# An antibody Fv against a YlmC/YmxH sporulation protein

The surface covered by this antibody Fv had two characters: a largely hydrophobic patch across the target's strands, and a neighbouring loop rich in polar and charged residues. The target was a YlmC/YmxH family sporulation protein from Bacillota.

Target sequence: MFKLSEIREKEIININNGERIGYADDFELNLEEGCIDGIVIGGMGKVLGLFGKNTETIIPWSDIVRIGTDIILVNYKGQLLE

Starting design: VH: QVQLVQSGAEVKKPGSSVKVSCKASGYTSNSYAINWVRQAPGQGLEYLGIIFPSYDVANYNEKFKGRVTITADKSTSTAYMELSSLRSEDTAVYYCARRNYARGPPGSAMAVWGQGTMVTVSS VL: DVVMTQSPLSLPVTLGQPASISCRSSQSVLNINGKIYLYWFQQRPGQSPRRLIYQASNRDSGVPDRFSGSGSGTDFTLKISRVEAEDVGVYYCMQSEHSPITFGQGTKLEIK

Co-folded model of the target and the binder:
């Protein structure tokens, strides 16, 4: 059993390349179903000033492969922009 | 101080399998990962897959799915790559490589490499 | 698969002169987290690859400052300001943003 505060301390690692994506900054809740829909990783908007808005990556719960002691393994494909 | 030491050279017949080992020595953490890469003689580098030994989670280059199995033994800090149904074009040096660990910056891929294992497939 | 295209494939260089190796990816390797997952490796004759540059422009510890990486988006460059005899070998770029991880074809640097 994990508390949300413990989950936020873990590195989020992409299993496709072994690279750290970041840490959980927030969670998407489905209050109607009483569940967590995903993990929110904050974007770079504040640092770059690009929008004055949050640029976020959302890892759906279904993309979580393993929640371990030190890390969260996810299947993150990246975003292809055209 | 982390070193990756691989098993010795192997000569195999077509249709057989090979299992290459990669032992990590020095400090290892629960978040370490081992990548496998090969290099045919005179050729470039080709990615095979990755394993996270502490969690027994592996991911493969789709090109090798069905022929490559990557496993690990946490108690000995050793990762294994097994390639089945060998062909002459599988003749290559096989490398393990690990990401930099824990509290490291993003972009830790393949910072430390093993010495390589020559696998020769010939009749 | 993301194709990594290096140029030139063969690079004869006079000792003490600069060298430049280009790497082009078929898709951007910039992650939304702001990091560029582009790497450079050196493989000296008979040796394992050695990482030189991580995240496009950061030199690894112990890599001489004559090596530098630059670029963004899809176009990347490795430069050696003054080639030394020990720099002989094959240089590879690699991207890890997209699955699977892919390498360039390699650039063989030789002293002429």
């Amino acid at each position: 059993m994990f508390k949300l505060s413990e989950i936020r301390e873990k590195e989020i690692i992409n299993i496709n390349n072994g690279e750290r994506i970041g840490y959980a900054d927030d969670f998407e809740l489905n209050l109607e179903e009483g569940c967590i829909d995903g993990i929110v990783i904050g974007g770079m908007g504040k640092v770059l000033g690009l929008f004055g808005k949050n640029t976020e990556t959302i890892i759906p719960w279904s993309d979580i492969v393993r929640i371990g002691t030190d890390i969260i393994l996810v299947n993150y494909k990246g975003q292809l922009l055209e | 101080q982390v070193q990756l030491v691989q098993s010795g050279a192997e000569v195999k017949k077509p249709g057989s399998s090979v299992k290459v080992s990669c032992k990590a020595s020095g400090y290892t953490s629960n978040s370490y990962a081992i990548n496998w890469v090969r290099q045919a003689p005179g050729q470039g580098l080709e990615y095979l897959g990755i394993i996270f030994p502490s969690y027994d989670v592996a991911n493969y280059n789709e090109k090798f799915k069905g022929r490559v199995t990557i496993t690990a033994d946490k108690s000995t800090s050793t990762a294994y790559m097994e390639l089945s149904s060998l062909r002459s074009e599988d003749t290559a040096v096989y490398y393990c490589a690990r990401r930099n660990y824990a509290r490291g910056p993003p972009g830790s891929a393949m910072a430390v490499w093993g010495q390589g294992t020559m696998v020769t497939v010939s009749s | 698969d993301v194709v990594m295209t290096q140029s030139p494939l063969s690079l004869p260089v006079t000792l003490g002169q600069p060298a430049s190796i280009s790497c082009r990816s078929s898709q951007s390797v910039l992650n939304i987290n702001g990091k560029i997952y582009l790497y450079w490796f050196q493989q000296r004759p008979g040796q394992s690859p050695r990482r030189l540059i991580y995240q496009a422009s950061n030199r690894d510890s112990g890599v001489p400052d004559r090596f530098s990486g630059s670029g963004s988006g899809t176009d990347f460059t490795l430069k050696i300001s003054r080639v030394e005899a020990e720099d002989v070998g094959v240089y590879y770029c690699m991207q890890s943003e997209h699955s699977p991880i892919t390498f360039g074809q390699g650039t063989k640097l030789e002293i002429k």

All structures and effects on binding here were computational predictions, not measurements. Numbering runs sequentially along each chain; binder residues carry VH or VL, and unprefixed residues belong to the target.

At the start, CDR-H2 covered the patch around I13, I15, I71 and L73, while CDR-H3 and the VL loops met the stretch from N16 to R20. Each trial applied swaps to the best design so far, the incumbent.

## Trial 1

The swaps were P to Y at VH position 106 and I to Y at VL position 101. The proline had rested on R20, the isoleucine on N17. Predicted binding afterwards was weaker, and the incumbent stayed. Neither tyrosine could be placed reliably, so crowding by the larger rings is only a guess.

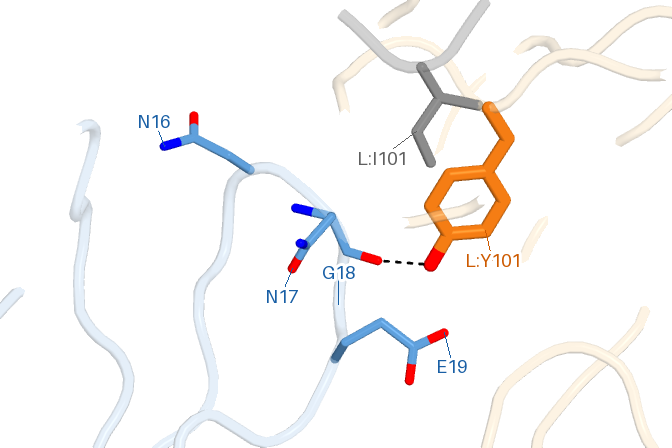
I to Y at VL position 101, with the old side chain gray, the new one orange and target residues N16 to E19 blue. Each close-up shows one of several predicted models, with close polar atoms joined by dashes; the discussion ignores those that don't recur across predictions.

## Trial 2

VH took G to Q at position 104 and S to Y at position 108. The glycine had grazed E11 and R20, and the serine's backbone had hydrogen-bonded to E19. With both applied, binding was predicted to be roughly maintained, and neither was kept. The glutamine found no lasting partner and the tyrosine only brushed E19 and R20, but new packing elsewhere on I15 and E19 may have compensated.

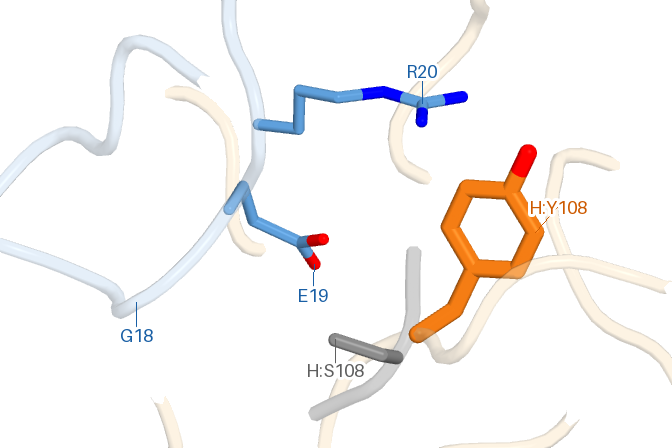
S to Y at VH position 108, with G18, E19 and R20.

## Trial 3

VH received N to L at position 59 and R to Y at position 99. The asparagine had touched I15 and hydrogen-bonded to N16; the arginine had skimmed E11 and G18. This binder underperformed the incumbent in the prediction and was dropped. The tyrosine met G18 and bonded to R20, while VH P106 left R20. Leucine lay against I15 and N16 but could not supply the hydrogen bond, a plausible cost.

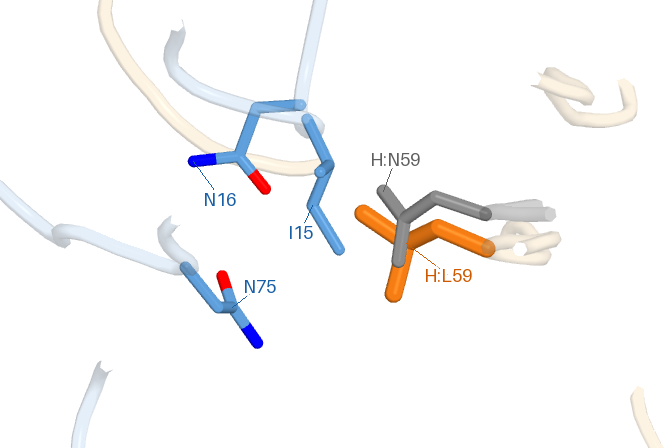
N to L at VH position 59, with I15, N16 and N75.

## Trial 4

Y to R at VH position 55 came with Y to S at VL position 37. VH Y55 had covered R66, G68, I71 and L73, with a backbone bond to R66. VL Y37 had leaned on E19 and bonded to the R20 backbone. Computed binding was far weaker, and both were discarded. No dependable pose emerged, though arginine would seem ill suited to a hydrophobic patch beside the positive R66.

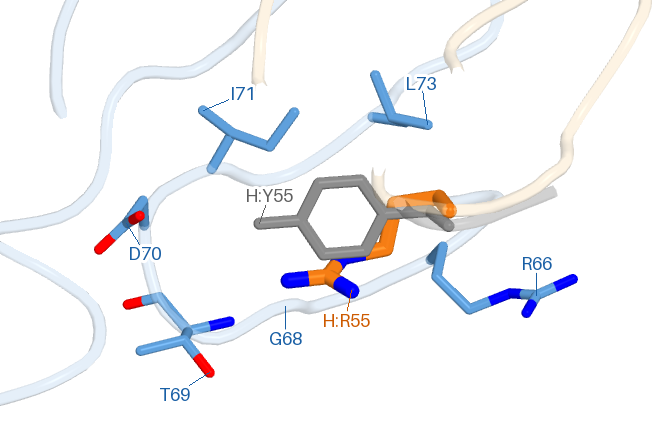
Y to R at VH position 55, with R66, G68, I71 and L73.

## Trial 5

The swaps were P to L at VH position 105, which had grazed R20, and Y to H at VL position 39, which had hydrogen-bonded to E19. With these applied, predicted binding was enhanced, and this became the incumbent.

Histidine kept the E19 bond, while leucine made no stable contact. VH V57 gained I15, VL N33 gained I21 and VL S96 settled against E19, although VH P106 lost R20. The loops may have seated more closely, but neither swap can be credited alone.

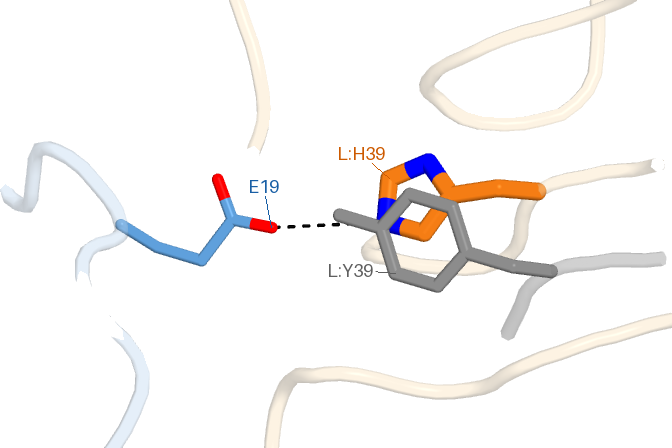
Y to H at VL position 39, with E19.

## Trial 6

F to V at VH position 52 accompanied E to A at VL position 97. The phenylalanine had spanned I13, I15, G18 and L73; the glutamate had just reached N17. The modelled binder underperformed the incumbent and was set aside. Alanine brushed N17 and L80, and valine held only I15 and L73. The lost coverage probably outweighed new contacts from VH I50 to I15 and VH Y101 to E11.

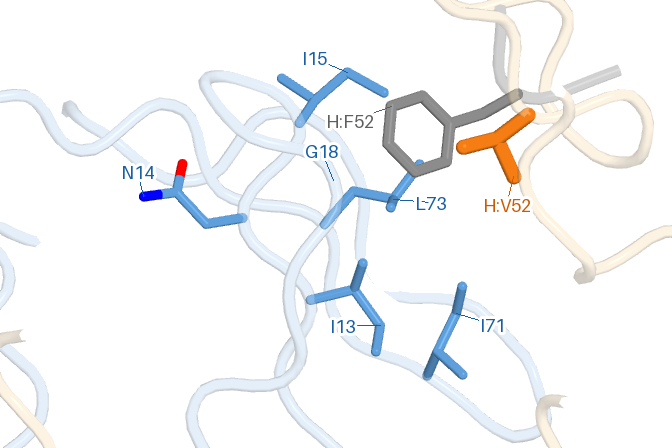
F to V at VH position 52, with I13, I15, G18 and L73.

## Trial 7

VH took F to I at position 52, on the hydrophobic patch, and S to T at position 108, a hydrogen-bond partner of E19. Predicted binding was far weaker, so the incumbent stood. Isoleucine missed I13 and G18, and threonine merely grazed E19. Both swaps preserved general chemistry, which suggests that shape mattered at one or both sites.

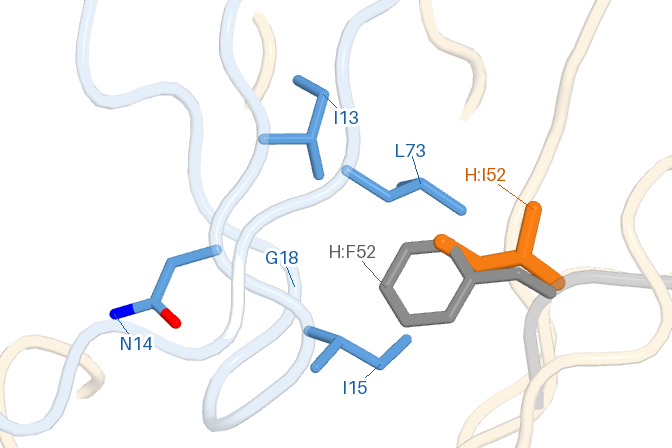
F to I at VH position 52, with I13, I15, G18 and L73.

## Trial 8

F to V at VH position 52 again removed the ring from the patch, now with D to A at VL position 60, which had no lasting target contact. With this pair, computed binding was greatly reduced, and neither was retained. Valine again lost I13 and G18, VH I50 gained I15, and the alanine stayed off the target. The contacts did not explain why the drop exceeded that in trial 6.

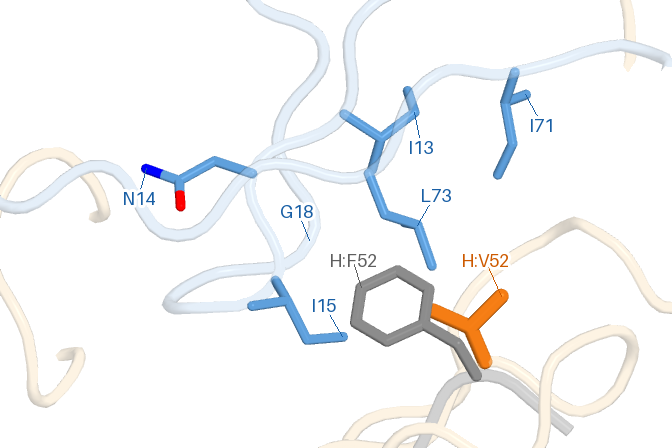
F to V at VH position 52, with I13, I15, G18 and L73.

## Trial 9

VH received Y to R at position 55 and Y to I at position 101. The first tyrosine had lain across R66, G68, I71 and L73, while the second had no steady partner. This binder was predicted to fall far short of the incumbent and was dropped. Its pose was uncertain, but the arginine shared with trial 4 made VH position 55 the likelier cause.

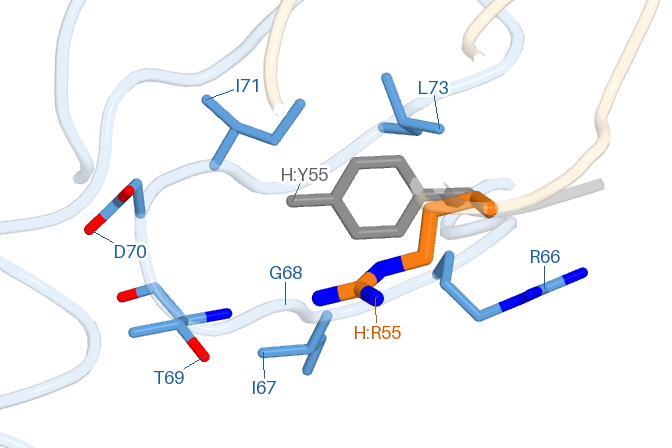
Y to R at VH position 55, with R66 to I71 and L73.

## Trial 10

R to Y at VH position 99 was paired with E to I at VL position 97. The arginine had lightly touched E11, I13, G18 and R20, and the glutamate N17. Expected binding was about the same, leaving the incumbent in place. Tyrosine bonded to R20 and the isoleucine backbone to N17, while VH F52 lost G18, so gains and losses perhaps cancelled. Tolerance of this tyrosine cast suspicion on the leucine in trial 3, although the backgrounds differed.

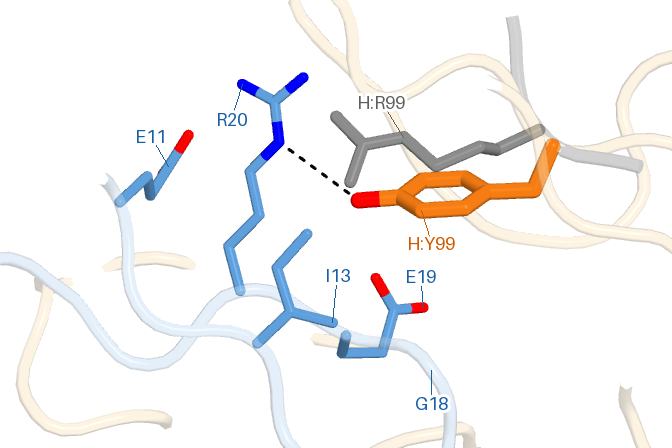
R to Y at VH position 99, with E11, I13, G18 and R20.

## Trial 11

Y to K at VH position 55 and Y to F at VL position 37 replaced the tyrosines lying on the strand patch and on E19, respectively. With both applied, predicted binding was sharply reduced, and the pair was rejected. Neither new residue could be located with confidence. Phenylalanine lacks a hydroxyl to offer R20, but another positive charge near R66 in place of a ring seemed the greater liability.

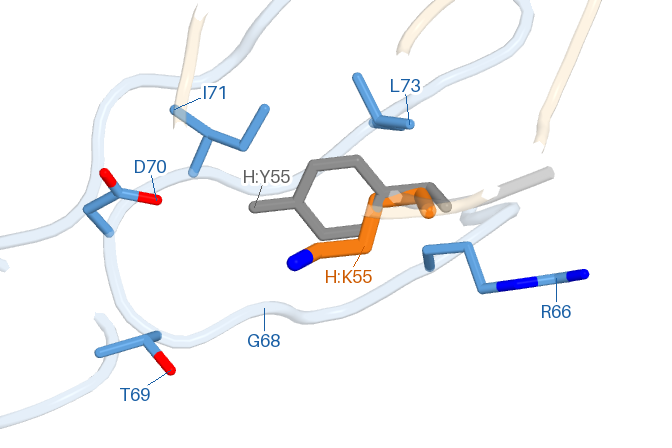
Y to K at VH position 55, with R66, G68, I71 and L73.

## Trial 12

The swaps were F to I at VH position 52, over the patch, and E to L at VL position 97, which had skimmed N17. The modelled binder trailed the incumbent by a wide margin and was discarded. The leucine backbone bonded to N17, but isoleucine again missed I13 and G18. VH V57 also lost R66, and VL N33 lost R20 and I21, suggesting a disturbance across both chains.

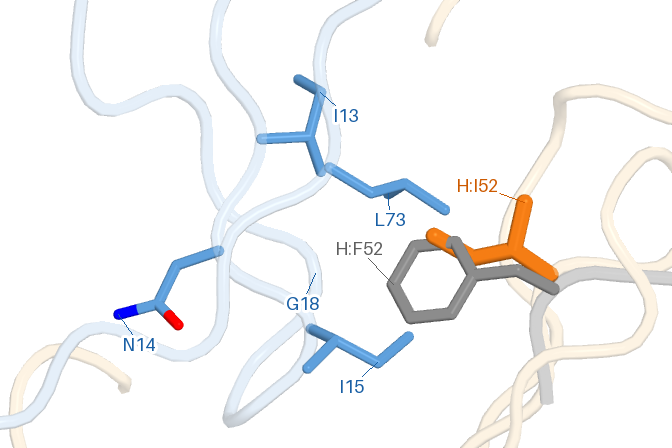
F to I at VH position 52, with I13, I15, G18 and L73.

## Trial 13

Y to D at VH position 55 came with Y to R at VL position 37. The former tyrosine had covered the patch beside R66, and the latter had engaged E19 and R20. Computed binding was far weaker, and the incumbent remained. Arginine preserved the old contacts and added a salt bridge to E19, whereas aspartate kept R66 and L73 but lost G68 and I71. Since either charge at VH position 55 had fared poorly, the missing ring was the simplest inference.

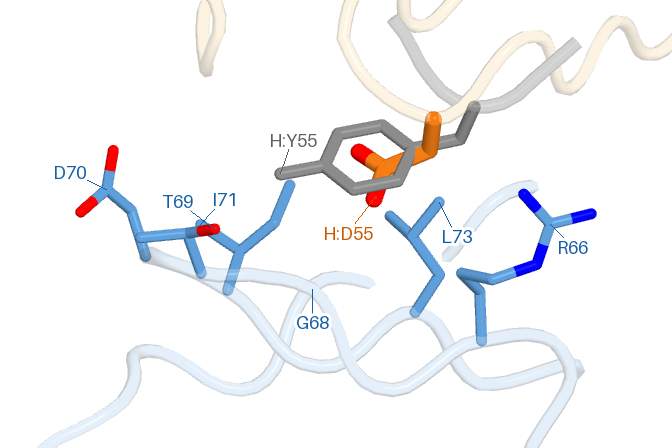
Y to D at VH position 55, with R66, G68, I71 and L73.

## Trial 14

V to I at VH position 57 accompanied I to V at VL position 32. The original valine had contacted I15, V65, R66 and L73, and the original isoleucine I21 and T57. With these applied, predicted binding was essentially maintained, and neither was adopted. VH I57 lost L73, VL V32 made only glancing contacts, and VH Y101 gained G18. These small hydrophobic changes appeared tolerable together.

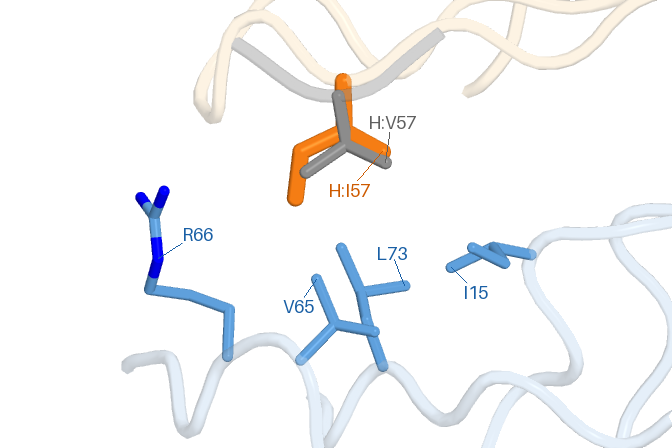
V to I at VH position 57, with I15, V65, R66 and L73.

## Trial 15

The swaps were A to G at VH position 102, which had no stable contact, and Y to L at VL position 37, which had rested on E19 and bonded to the R20 backbone. This binder was predicted to outbind the incumbent and replaced it.

The glycine backbone bonded to E11, leucine stayed against E19, and VH S31 reached I71. The tyrosine's bond disappeared, as did those from VL H39 to E19 and VL N33 to I21. Glycine's flexibility may have let CDR-H3 fit better, though its effect could not be separated from leucine's.

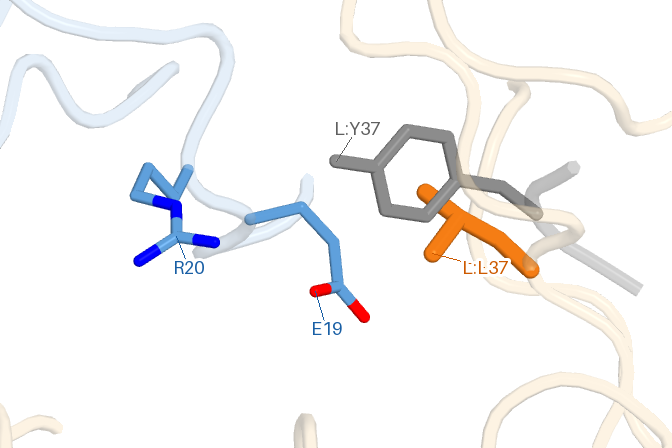
Y to L at VL position 37, with E19 and R20.

## Trial 16

R to Y at VH position 99 was combined with I to Y at VL position 101. The arginine by now had a salt bridge to E19 and a bond to the G18 backbone, while the isoleucine sat on N17. Predicted binding was far weaker, and neither swap was kept.

Both tyrosines bonded to the target loop's backbone, but the salt bridge vanished, VH F52 and VH Y101 lost contacts with G18, and VH S31 left I71. The arginine may have mattered more than in trial 10, or the VL tyrosine, shared with trial 1, may have been too bulky.

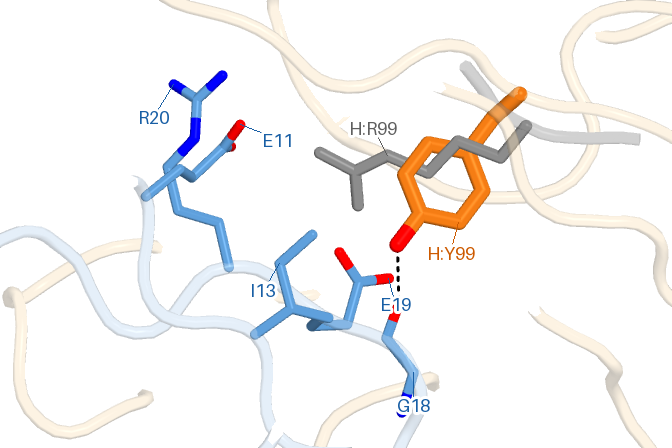
R to Y at VH position 99, with E11, I13, G18, E19 and R20.

## The best design

The trial 15 design ranked highest, with predicted binding far better than at the start and a moderately confident interface. In VH it carried P to L at position 105 and A to G at position 102; in VL, Y to H at position 39 and Y to L at position 37.

Final design: VH: QVQLVQSGAEVKKPGSSVKVSCKASGYTSNSYAINWVRQAPGQGLEYLGIIFPSYDVANYNEKFKGRVTITADKSTSTAYMELSSLRSEDTAVYYCARRNYGRGLPGSAMAVWGQGTMVTVSS VL: DVVMTQSPLSLPVTLGQPASISCRSSQSVLNINGKILLHWFQQRPGQSPRRLIYQASNRDSGVPDRFSGSGSGTDFTLKISRVEAEDVGVYYCMQSEHSPITFGQGTKLEIK

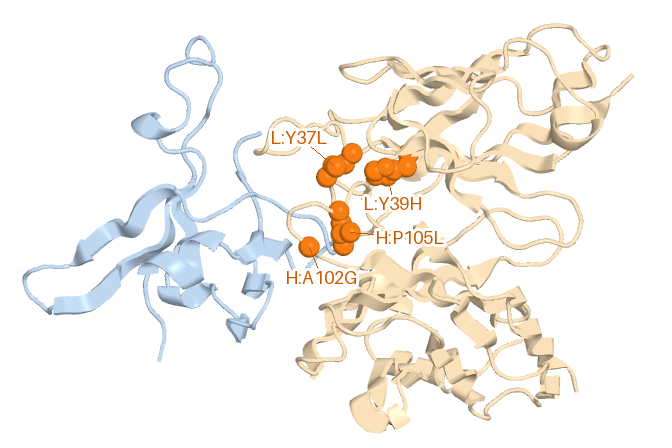
The whole final complex, with the target pale blue, the binder pale orange and side chains that differ from the start as orange spheres.

## What this target wants

On the strand patch, the predictions favored aromatic rings at VH positions 52 and 55, supported by valine or isoleucine at VH position 57. Along the polar loop, they favored hydrogen-bonding and charged partners: VH N59 for N16, and VH R99, VH S108 and VL S96 for E19, with aliphatic VL I101 against N17. VH G102 with VL L37, and VH L105 with VL H39, were favored as pairs.

They argued against smaller branched residues at VH position 52, charges at VH position 55 and tyrosine at VL position 101. Because every swap had a partner, these lessons rest on recurring patterns. The clearest was that new contacts elsewhere never rescued predicted binding once either ring had left the hydrophobic patch.